User: The target is Mu-like prophage FluMu protein gp41.

Target sequence: MDDQSNKQWDGLTISGELRIGVYYAGSLHKRFTLRMPVTGDLIAAQELHPNGPLQLVTVEVYRRQLLALGDIPPEHLTTDLLRSSLAEFDLGVIADADEELEKKLMPPSADSPTGGESSTD

Starting minibinder: DLKELKKIAKRRYEEALRMIEEVEEALEEEEEDEEDEEELRSLIRTAKFAARKFKRFYRYLKALL

Folding the sequences together gives this model.
Amino acid sequence: MDDQSNKQWDGLTISGELRIGVYYAGSLHKRFTLRMPVTGDLIAAQELHPNGPLQLVTVEVYRRQLLALGDIPPEHLTTDLLRSSLAEFDLGVIADADEELEKKLMPPSADSPTGGESSTD
Amino acid sequence: DLKELKKIAKRRYEEALRMIEEVEEALEEEEEDEEDEEELRSLIRTAKFAARKFKRFYRYLKALL
């Protein structure tokens, strides 16, 4: 029963380890589990920060995709904690993990070069 | 409202691409300190993350409309 809330993400996650880690409650927390992104992650992050800098929106998306970071209670794994305590190098570690998960789940054969869609209106 | 979301997704995607291009140019123009180079590479990785998310969202919304 303890993992009932995470059952929907079985096979749709990736685990990794931060290099520096997030200091919380007297310990460094490094091991993380990142779930597959959903459309709601991006919508919610954009709505919270409609004109905010791109990096803030990105951190908000990371927070939603993180199922776990060390032993930090999920209710305390917040955007503010990440903004204050996640090292710049570790932002890249999470970004790499997300990219790897996306490649694993969504093979890259579907996209054409981006230059072809500049005029849509 | 979906049309507005589509425009926002496109704008954010283009913002991410500009950031990637600008940071890549900074990496190529001069030899940077090791610390500065790592910071710039982290910005690129973060911007690429955003680009993937907003591009996929844009394509999703475009298909709905």
């Amino acid at each position: 029963m303890d993992d009932q809330s995470n059952k929907q993400w079985d096979g749709l996650t990736i685990s990794g380890e931060l290099r520096i880690g997030v200091y919380y409650a007297g310990s460094l927390h490094k091991r993380f589990t990142l779930r597959m992104p959903v459309t709601g992650d991006l919508i919610a992050a954009q709505e919270l920060h409609p004109n905010g800098p791109l990096q803030l929106v990105t951190v908000e998306v990371y927070r939603r995709q993180l199922l776990a970071l060390g032993d930090i209670p999920p209710e305390h794994l917040t955007t503010d904690l990440l903004r204050s305590s996640l090292a710049e190098f570790d932002l890249g570690v999470i970004a790499d993990a997300d990219e790897e998960l996306e490649k694993k789940l969504m093979p890259p054969s579907a996209d054409s070069p981006t230059g072809g869609e500049s005029s849509t209106d | 409202d979906l049309k507005e979301l589509k425009k926002i997704a496109k704008r954010r995607y283009e913002e991410a691409l500009r950031m990637i291009e600008e940071v890549e140019e900074a990496l190529e123009e001069e030899e940077e300190d090791e610390e500065d180079e790592e910071e710039l590479r982290s910005l690129i990785r973060t911007a690429k993350f955003a680009a993937r998310k907003f591009k996929r969202f844009y394509r999703y919304l475009k298909a709905l409309l």

All structures and binding outcomes here are computed predictions, not measurements.

The first variant makes R12N in the binder's first helix and S42Q, R52Y and R59K in its second. Arg12 hydrogen-bonds to target Gln46 and the backbone of His49 and Gly52. Ser42 grazes target Glu88 and Leu91, Arg52 forms salt bridges with target Asp98, Glu99 and Glu102, and Arg59 has no lasting contact. Does this do anything to binding at all?

Model: Yes, it greatly weakens predicted binding, leaving no reliable pose. Losing the Arg12 or Arg52 contacts could be responsible. The starting design remains the incumbent, the best so far, on which each variant is built.

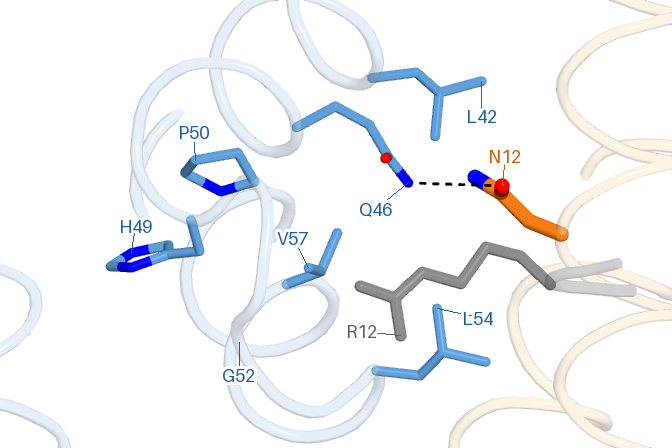
R12N near target Gln46, His49 and Gly52, with the old side chain gray, the new one orange and target residues blue. The close-ups each come from a single predicted structure, whose polar contacts are dashed; the text follows the consensus of the predictions, so the two can differ.

User: Quick sanity check on K6H, E15Y, R45K and K55Q. Glu15 brushes target Leu54, Arg45 rests on target Gly92, and neither lysine has a steady partner. Gain, loss, or wash?

Model: A large predicted loss, with no dependable placement. Tyrosine might crowd target Leu54, but the substitutions can't be judged separately.

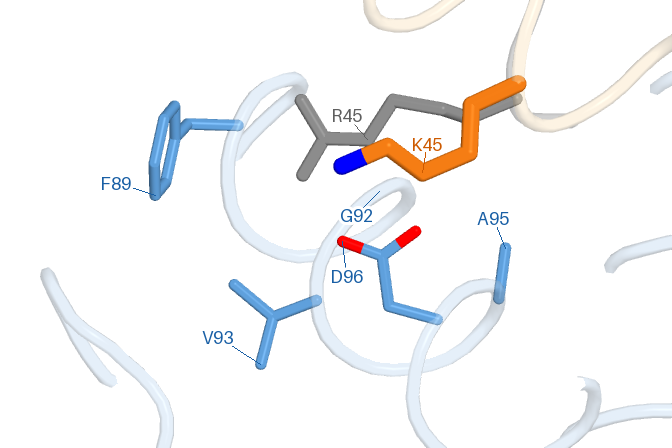
R45K overlaid on the earlier pose, near target Gly92 and Asp96.

User: Binder Glu15 skims target Leu54, and Ala50 packs against it. If E15V and A50M were made, would you call the result a stronger or weaker binder?

Model: Much weaker, as modelled, and its position is uncertain. Methionine may not fit where alanine sits, though valine could also be at fault.

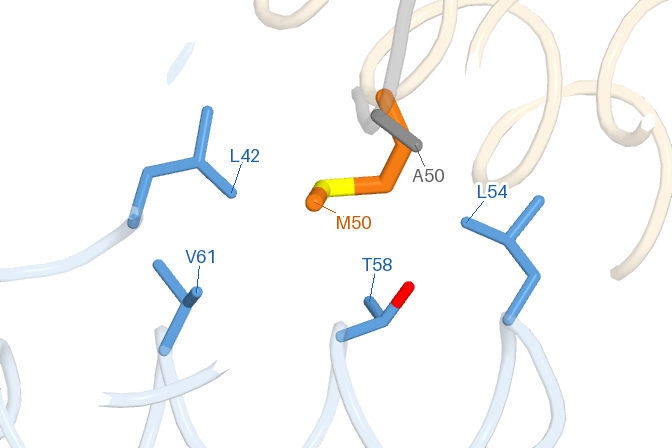
A50M among target Leu42, Leu54, Thr58 and Val61.

User: Leu43, on the second helix, only just reaches target Gln55. Give me a call on L43Q: keep, cut, or indifferent?

Model: Indifferent; predicted binding is flat, so the incumbent stays. Glutamine finds no steady partner, while binder Glu15 settles against target Leu54. The leucine apparently contributes little here.

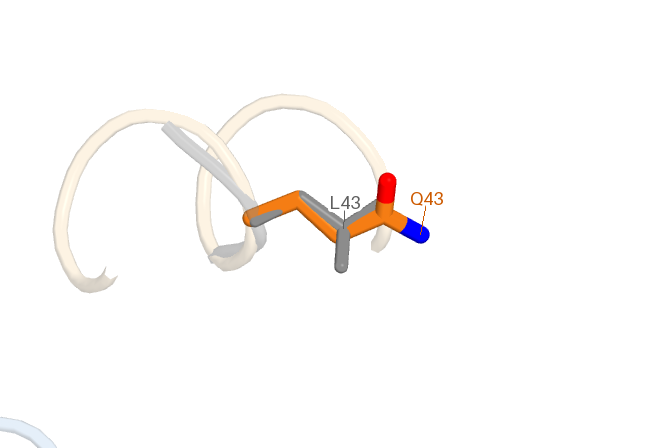
L43Q with the old binder overlaid on the new pose and no target residue near enough to draw.

User: Does R12E alone, replacing the arginine bonded to target Gln46, His49 and Gly52, do anything to binding?

Model: Yes, it sharply weakens predicted binding, and no convincing pose remains. Arginine can donate hydrogen bonds to backbone carbonyls in that target loop. Glutamate is shorter and cannot, which probably explains the loss.

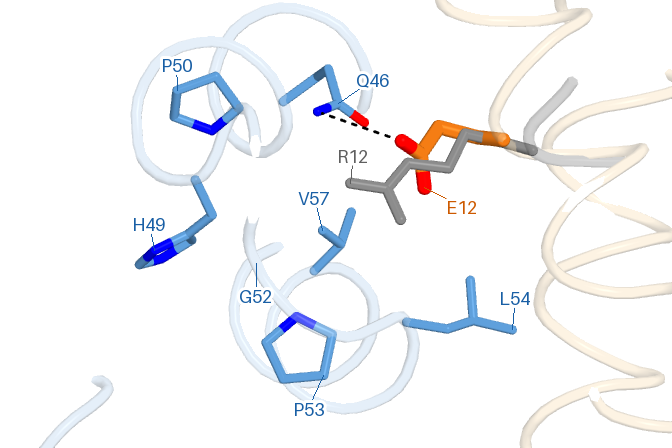
R12E beside target Gln46, His49 and Gly52.

User: Ala47, on the second helix, makes no sustained target contact. Is A47M a gain, loss, or wash?

Model: A large predicted gain, making this the incumbent. Met47 packs against target Leu54 and Gln55, suggesting that its flexible, nonpolar chain fills space alanine cannot reach. Binder Glu15 also meets target Leu54, and binder Glu38 gains a salt bridge to target Arg19 and packing on Phe89. Binder Lys53 loses its hydrogen bond to target Gln65.

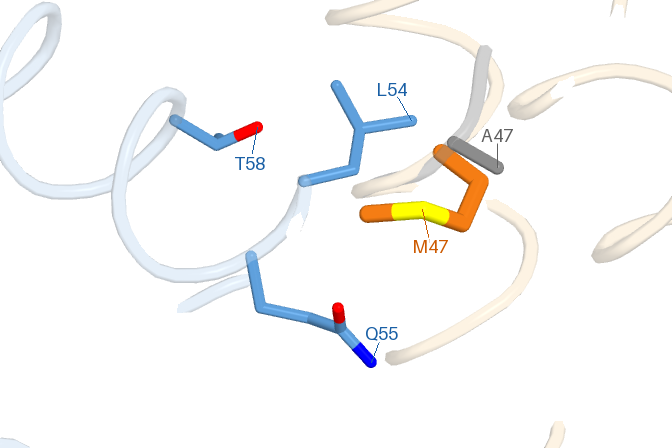
A47M beside target Leu54, Gln55 and Thr58.

User: On the same helix, Thr46 touches target Thr58 and Leu91, while Phe49 lies against target Thr58, Val61, Tyr62, Ala95 and Asp98. Would T46V with F49R make a stronger or weaker binder?

Model: Stronger in the prediction, and both carry forward. Val46 retains target Leu91. Arg49 lies along target Ala95, Asp98 and Glu99, bonds to the Asp98 backbone and forms salt bridges with Asp98 and Glu102. Elsewhere, binder Glu15 bonds to the target Leu54 backbone and binder Lys53 regains target Gln65, while binder Arg45 and Arg52 shed contacts. Arginine seems suited to this acidic stretch, but neither substitution is isolated.

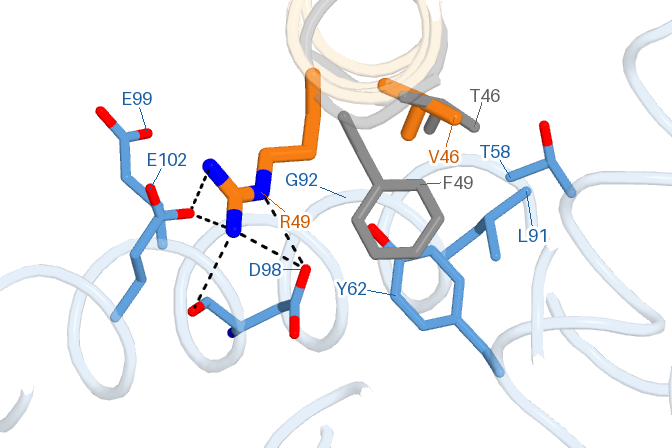
F49R and T46V near target Leu91, Asp98 and Glu102.

User: Next come R12M, E38H, K53Q and R56K. Arg12 holds target Gln46 and the nearby loop, and Glu38 touches target Phe89. Lys53 engages target Leu42, Gln65 and Asp98, and Arg56 pairs with target Glu102. Keep, cut, or indifferent?

Model: Cut; predicted binding worsens greatly, with no trustworthy pose. Methionine cannot reproduce Arg12's hydrogen bonds, a plausible cause, though the other substitutions may contribute.

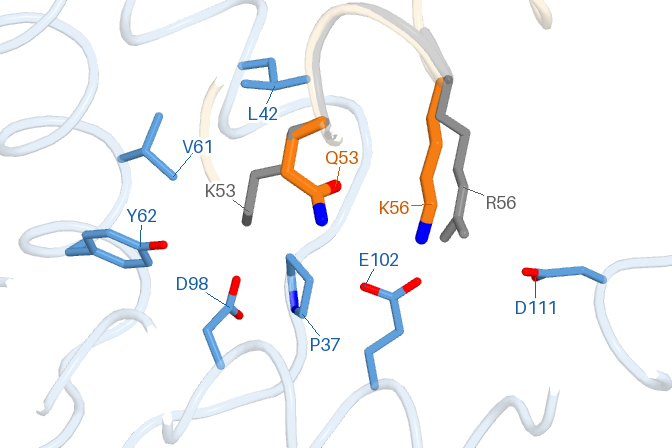
K53Q and R56K overlaid on the earlier pose, near target Leu42, Asp98 and Glu102.

User: Binder Lys53 and Arg56 form salt bridges with target Asp98 and Glu102, respectively. Do K53R and R56E together do anything to binding?

Model: Not really, they're predicted to be neutral, and neither is adopted. Arg53 keeps lysine's partners, adding packing on target Pro37 and a salt bridge to Asp41. Glu56 puts a negative charge near target Glu102. The effects may cancel, or both may be small.

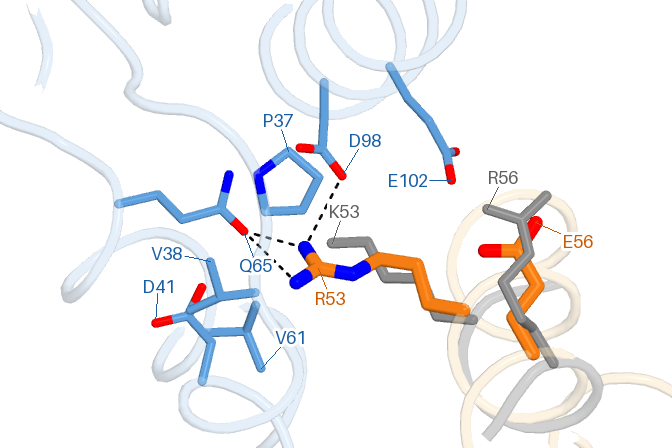
K53R and R56E near target Pro37, Asp41, Asp98 and Glu102.

User: Binder Leu43 now packs against target Gln55. Quick check on L43E: gain, loss, or wash?

Model: A large computed loss. Glu43 has no stable partner, and the binder shifts. Its Leu5 meets target Leu42 and Ile43, and its Arg12 meets target Leu54, but its Ser42, Arg45 and Met47 lose target Phe89, Asp96 and Leu54, respectively. Since glutamine is tolerated in the starting design, the negative charge is the likely problem near this acidic target.

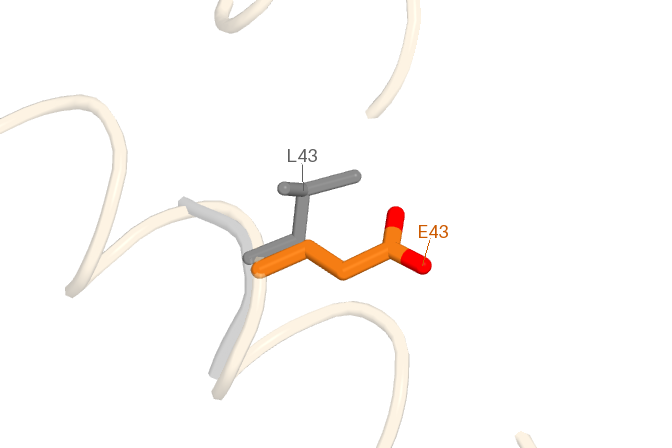
L43E with the old binder overlaid on the new pose and no target residue within drawing range.

User: Binder Lys48 has no regular partner, and Lys53 contacts target Leu42, Gln65 and Asp98. With K48R and K53R, is the binder stronger or weaker?

Model: Neither; predicted binding is comparable, so the incumbent stands. Arg48 stays unengaged, while Arg53 adds target Pro37, Asp41 and the Val38 backbone. Binder Arg52 trades target Glu102 for Glu99, and binder Arg49 and Ala50 give up some contact. New contacts need not bring a net benefit.

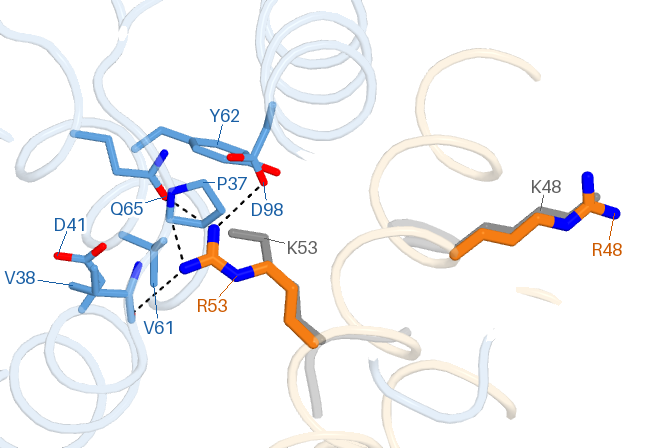
K53R and K48R, with target Pro37, Val38, Asp41 and Asp98.

User: Binder Arg49 pairs with target Asp98 and Glu102, and Arg56 also pairs with that glutamate. Your call on R49M with R56E: keep, cut, or indifferent?

Model: Indifferent; modelled binding is flat, and the incumbent is unchanged. Met49 still lies along target Ala95, Asp98 and Glu99, Glu56 disengages, and binder Arg52 pairs with target Glu99. The lost salt bridges seem dispensable, so packing may matter more than positive charge at position 49.

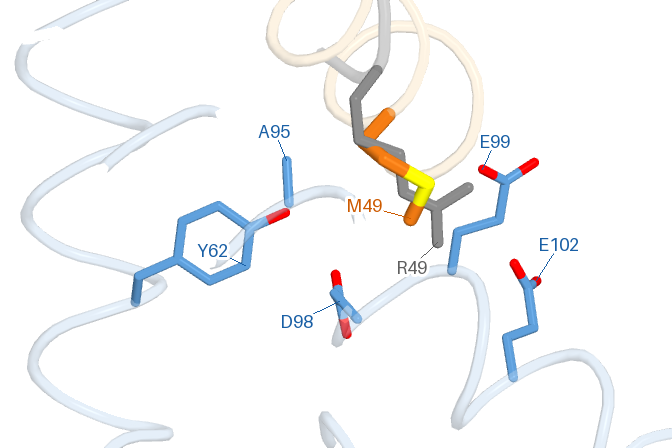
R49M beside target Ala95, Asp98 and Glu99.

User: Consider M19I, S42A, K53R and F54W. Met19, on the first helix, touches target Leu54. Ser42 bonds to the target Glu88 backbone and touches Phe89. Lys53 meets target Leu42, Gln65 and Asp98, and Phe54 rests on target Leu42 and Leu54. Do they affect binding at all?

Model: Yes, they strengthen predicted binding, and all four enter the incumbent. Ile19 keeps target Leu54, Ala42 keeps target Phe89, Arg53 adds target Pro37 and Asp41, and Trp54 rests on target Leu42. Binder Arg49 loses its backbone bond, and Ala50 leaves target Leu54. K53R appears in neutral variants too, hinting that the nonpolar substitutions matter, but the contacts don't settle it.

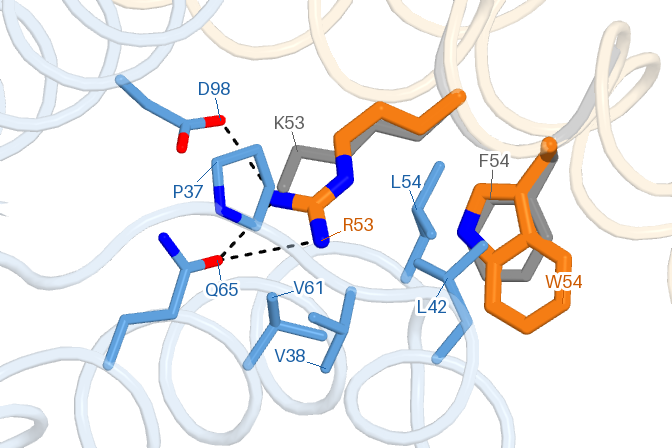
K53R and F54W near target Pro37, Leu42, Leu54 and Asp98.

User: Now R12V, E15M, R45Y and R49D. Arg12 bonds to target Gln46 and the loop, and Glu15 to the target Leu54 backbone. Arg45 pairs with target Asp96, and Arg49 with target Asp98 and Glu102. Gain, loss, or wash?

Model: A heavy predicted loss, without a credible pose. Valine cannot supply Arg12's hydrogen bonds, and Asp49 would face acidic residues. Both are plausible causes among several.

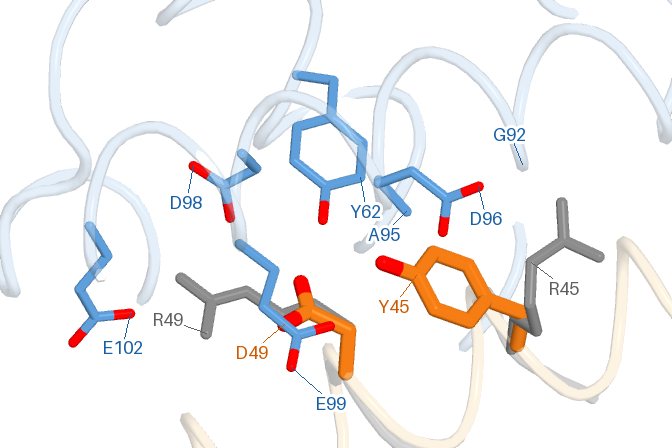
R49D and R45Y overlaid on the earlier pose, near target Asp96, Asp98 and Glu102.

User: Binder Arg53 lies against target Pro37 and Leu42, pairs with Asp41 and Asp98, and bonds to Gln65. If R53V were made, would the binder be stronger or weaker?

Model: Far weaker by prediction, and it can't be placed with confidence. Valine is probably too short to reach those partners, and its branching next to the backbone is less favorable in a helix.

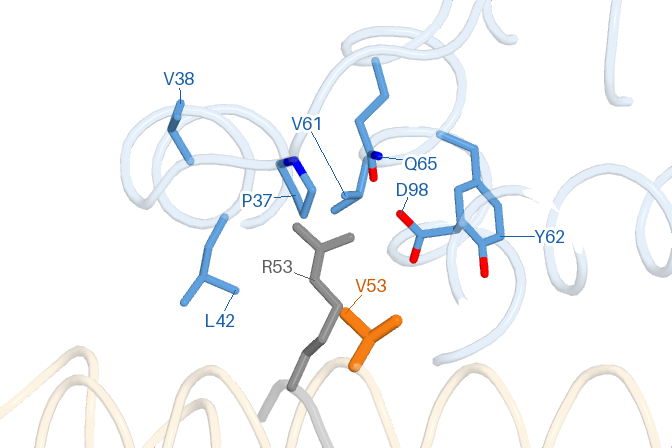
R53V near target Pro37, Leu42, Gln65 and Asp98.

User: Neither Arg11 nor Arg52 steadily contacts the target in the incumbent. Give me a call on R11N with R52K: keep, cut, or indifferent?

Model: Indifferent; expected binding is level, so neither carries forward. Asn11 stays free, Lys52 forms a salt bridge with target Glu99, and binder Leu43 meets target Glu88. An exposed salt bridge may add little because water competes for both charges.

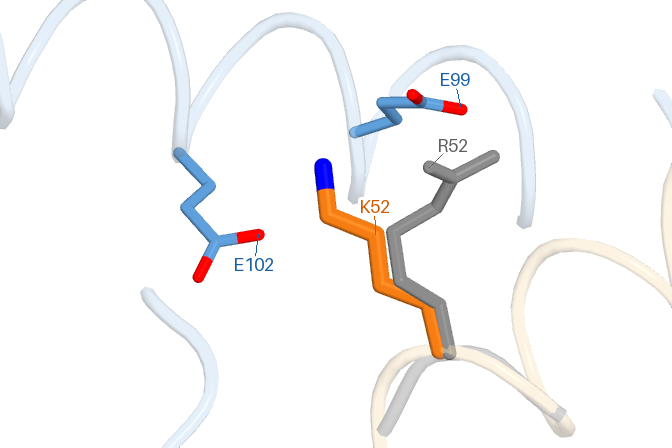
R52K beside target Glu99 and Glu102.

User: Binder Leu43 grazes target Glu88, while Arg53 holds target Pro37, Asp41, Leu42, Gln65 and Asp98. Do L43I and R53E do anything to binding?

Model: Not really, the prediction is neutral and the incumbent stays. Ile43 packs against target Glu88, binder Ala42 loses target Phe89, and Glu53 gives up arginine's contacts to sit near target Asp98 and Glu102. The contacts don't explain this tolerance. Compared with valine, glutamate's length or better helix compatibility may help, or Ile43 may compensate.

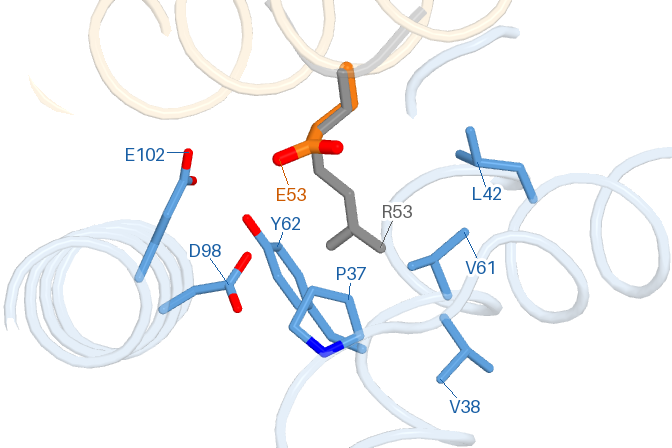
R53E near target Leu42, Asp98 and Glu102.

User: Take I8T, R12S, A42S and R53W. Ile8 touches target Gln46, Arg12 bonds to it and the loop, Ala42 touches target Phe89, and Arg53 bridges target Asp41 and Asp98. Gain, loss, or wash?

Model: A large predicted loss, with the pose unresolved. Removing Arg12 is again a likely cause, although bulky Trp53 or the other substitutions could add to it.

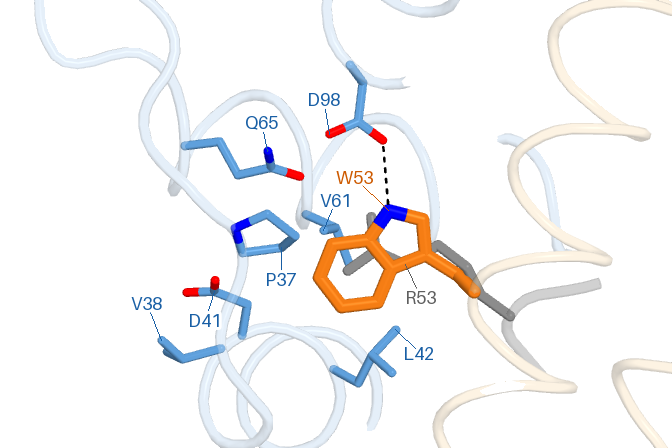
R53W among target Pro37, Asp41, Leu42 and Asp98.

User: Which design is best overall, and what does this target want from a binder?

Model: The best carries M19I, S42A, T46V, A47M, F49R, K53R and F54W. It has a confidently modelled interface and is predicted to bind far better than the start.

Its sequence: DLKELKKIAKRRYEEALRIIEEVEEALEEEEEDEEDEEELRALIRVMKRAARRWKRFYRYLKALL

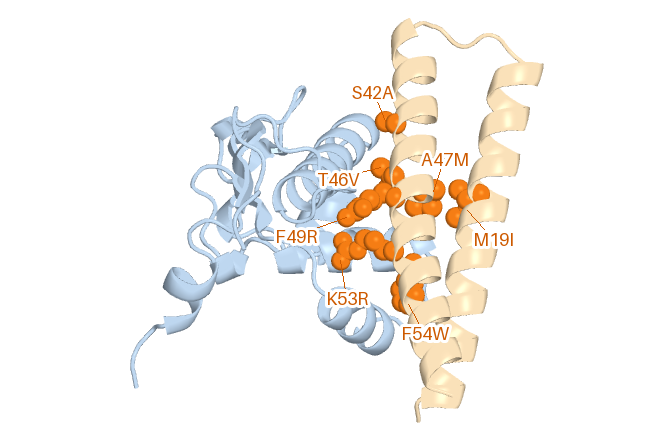
The final complex, with the target pale blue, the binder pale orange and side chains that differ from the start as orange spheres.

The predictions favor arginine at binder position 12, bonding to target Gln46 and the backbone of His49 and Gly52. Every variant replacing it fares far worse, though only R12E tests it alone.

They also favor nonpolar packing. Methionine at 47, reaching target Leu54, is the only gain traced to a single substitution. Binder Ile19 and Glu15 meet that same leucine. Binder Trp54 and Phe57 cover the patch around target Leu42, while Ala42 and Val46 rest on target Phe89 and Leu91, respectively.

Facing the target's acidic helix, long side chains are favored at 49 and 53. Arginine serves at both, although neutral variants containing Met49 or Glu53 suggest that its charge is not essential. The salt bridges from binder positions 52 and 56 look optional.

The predictions argue against replacing Arg12, putting glutamate at 43 or putting valine at 53. Methionine at 50 and aspartate at 49 are also suspect, but appear only alongside other substitutions.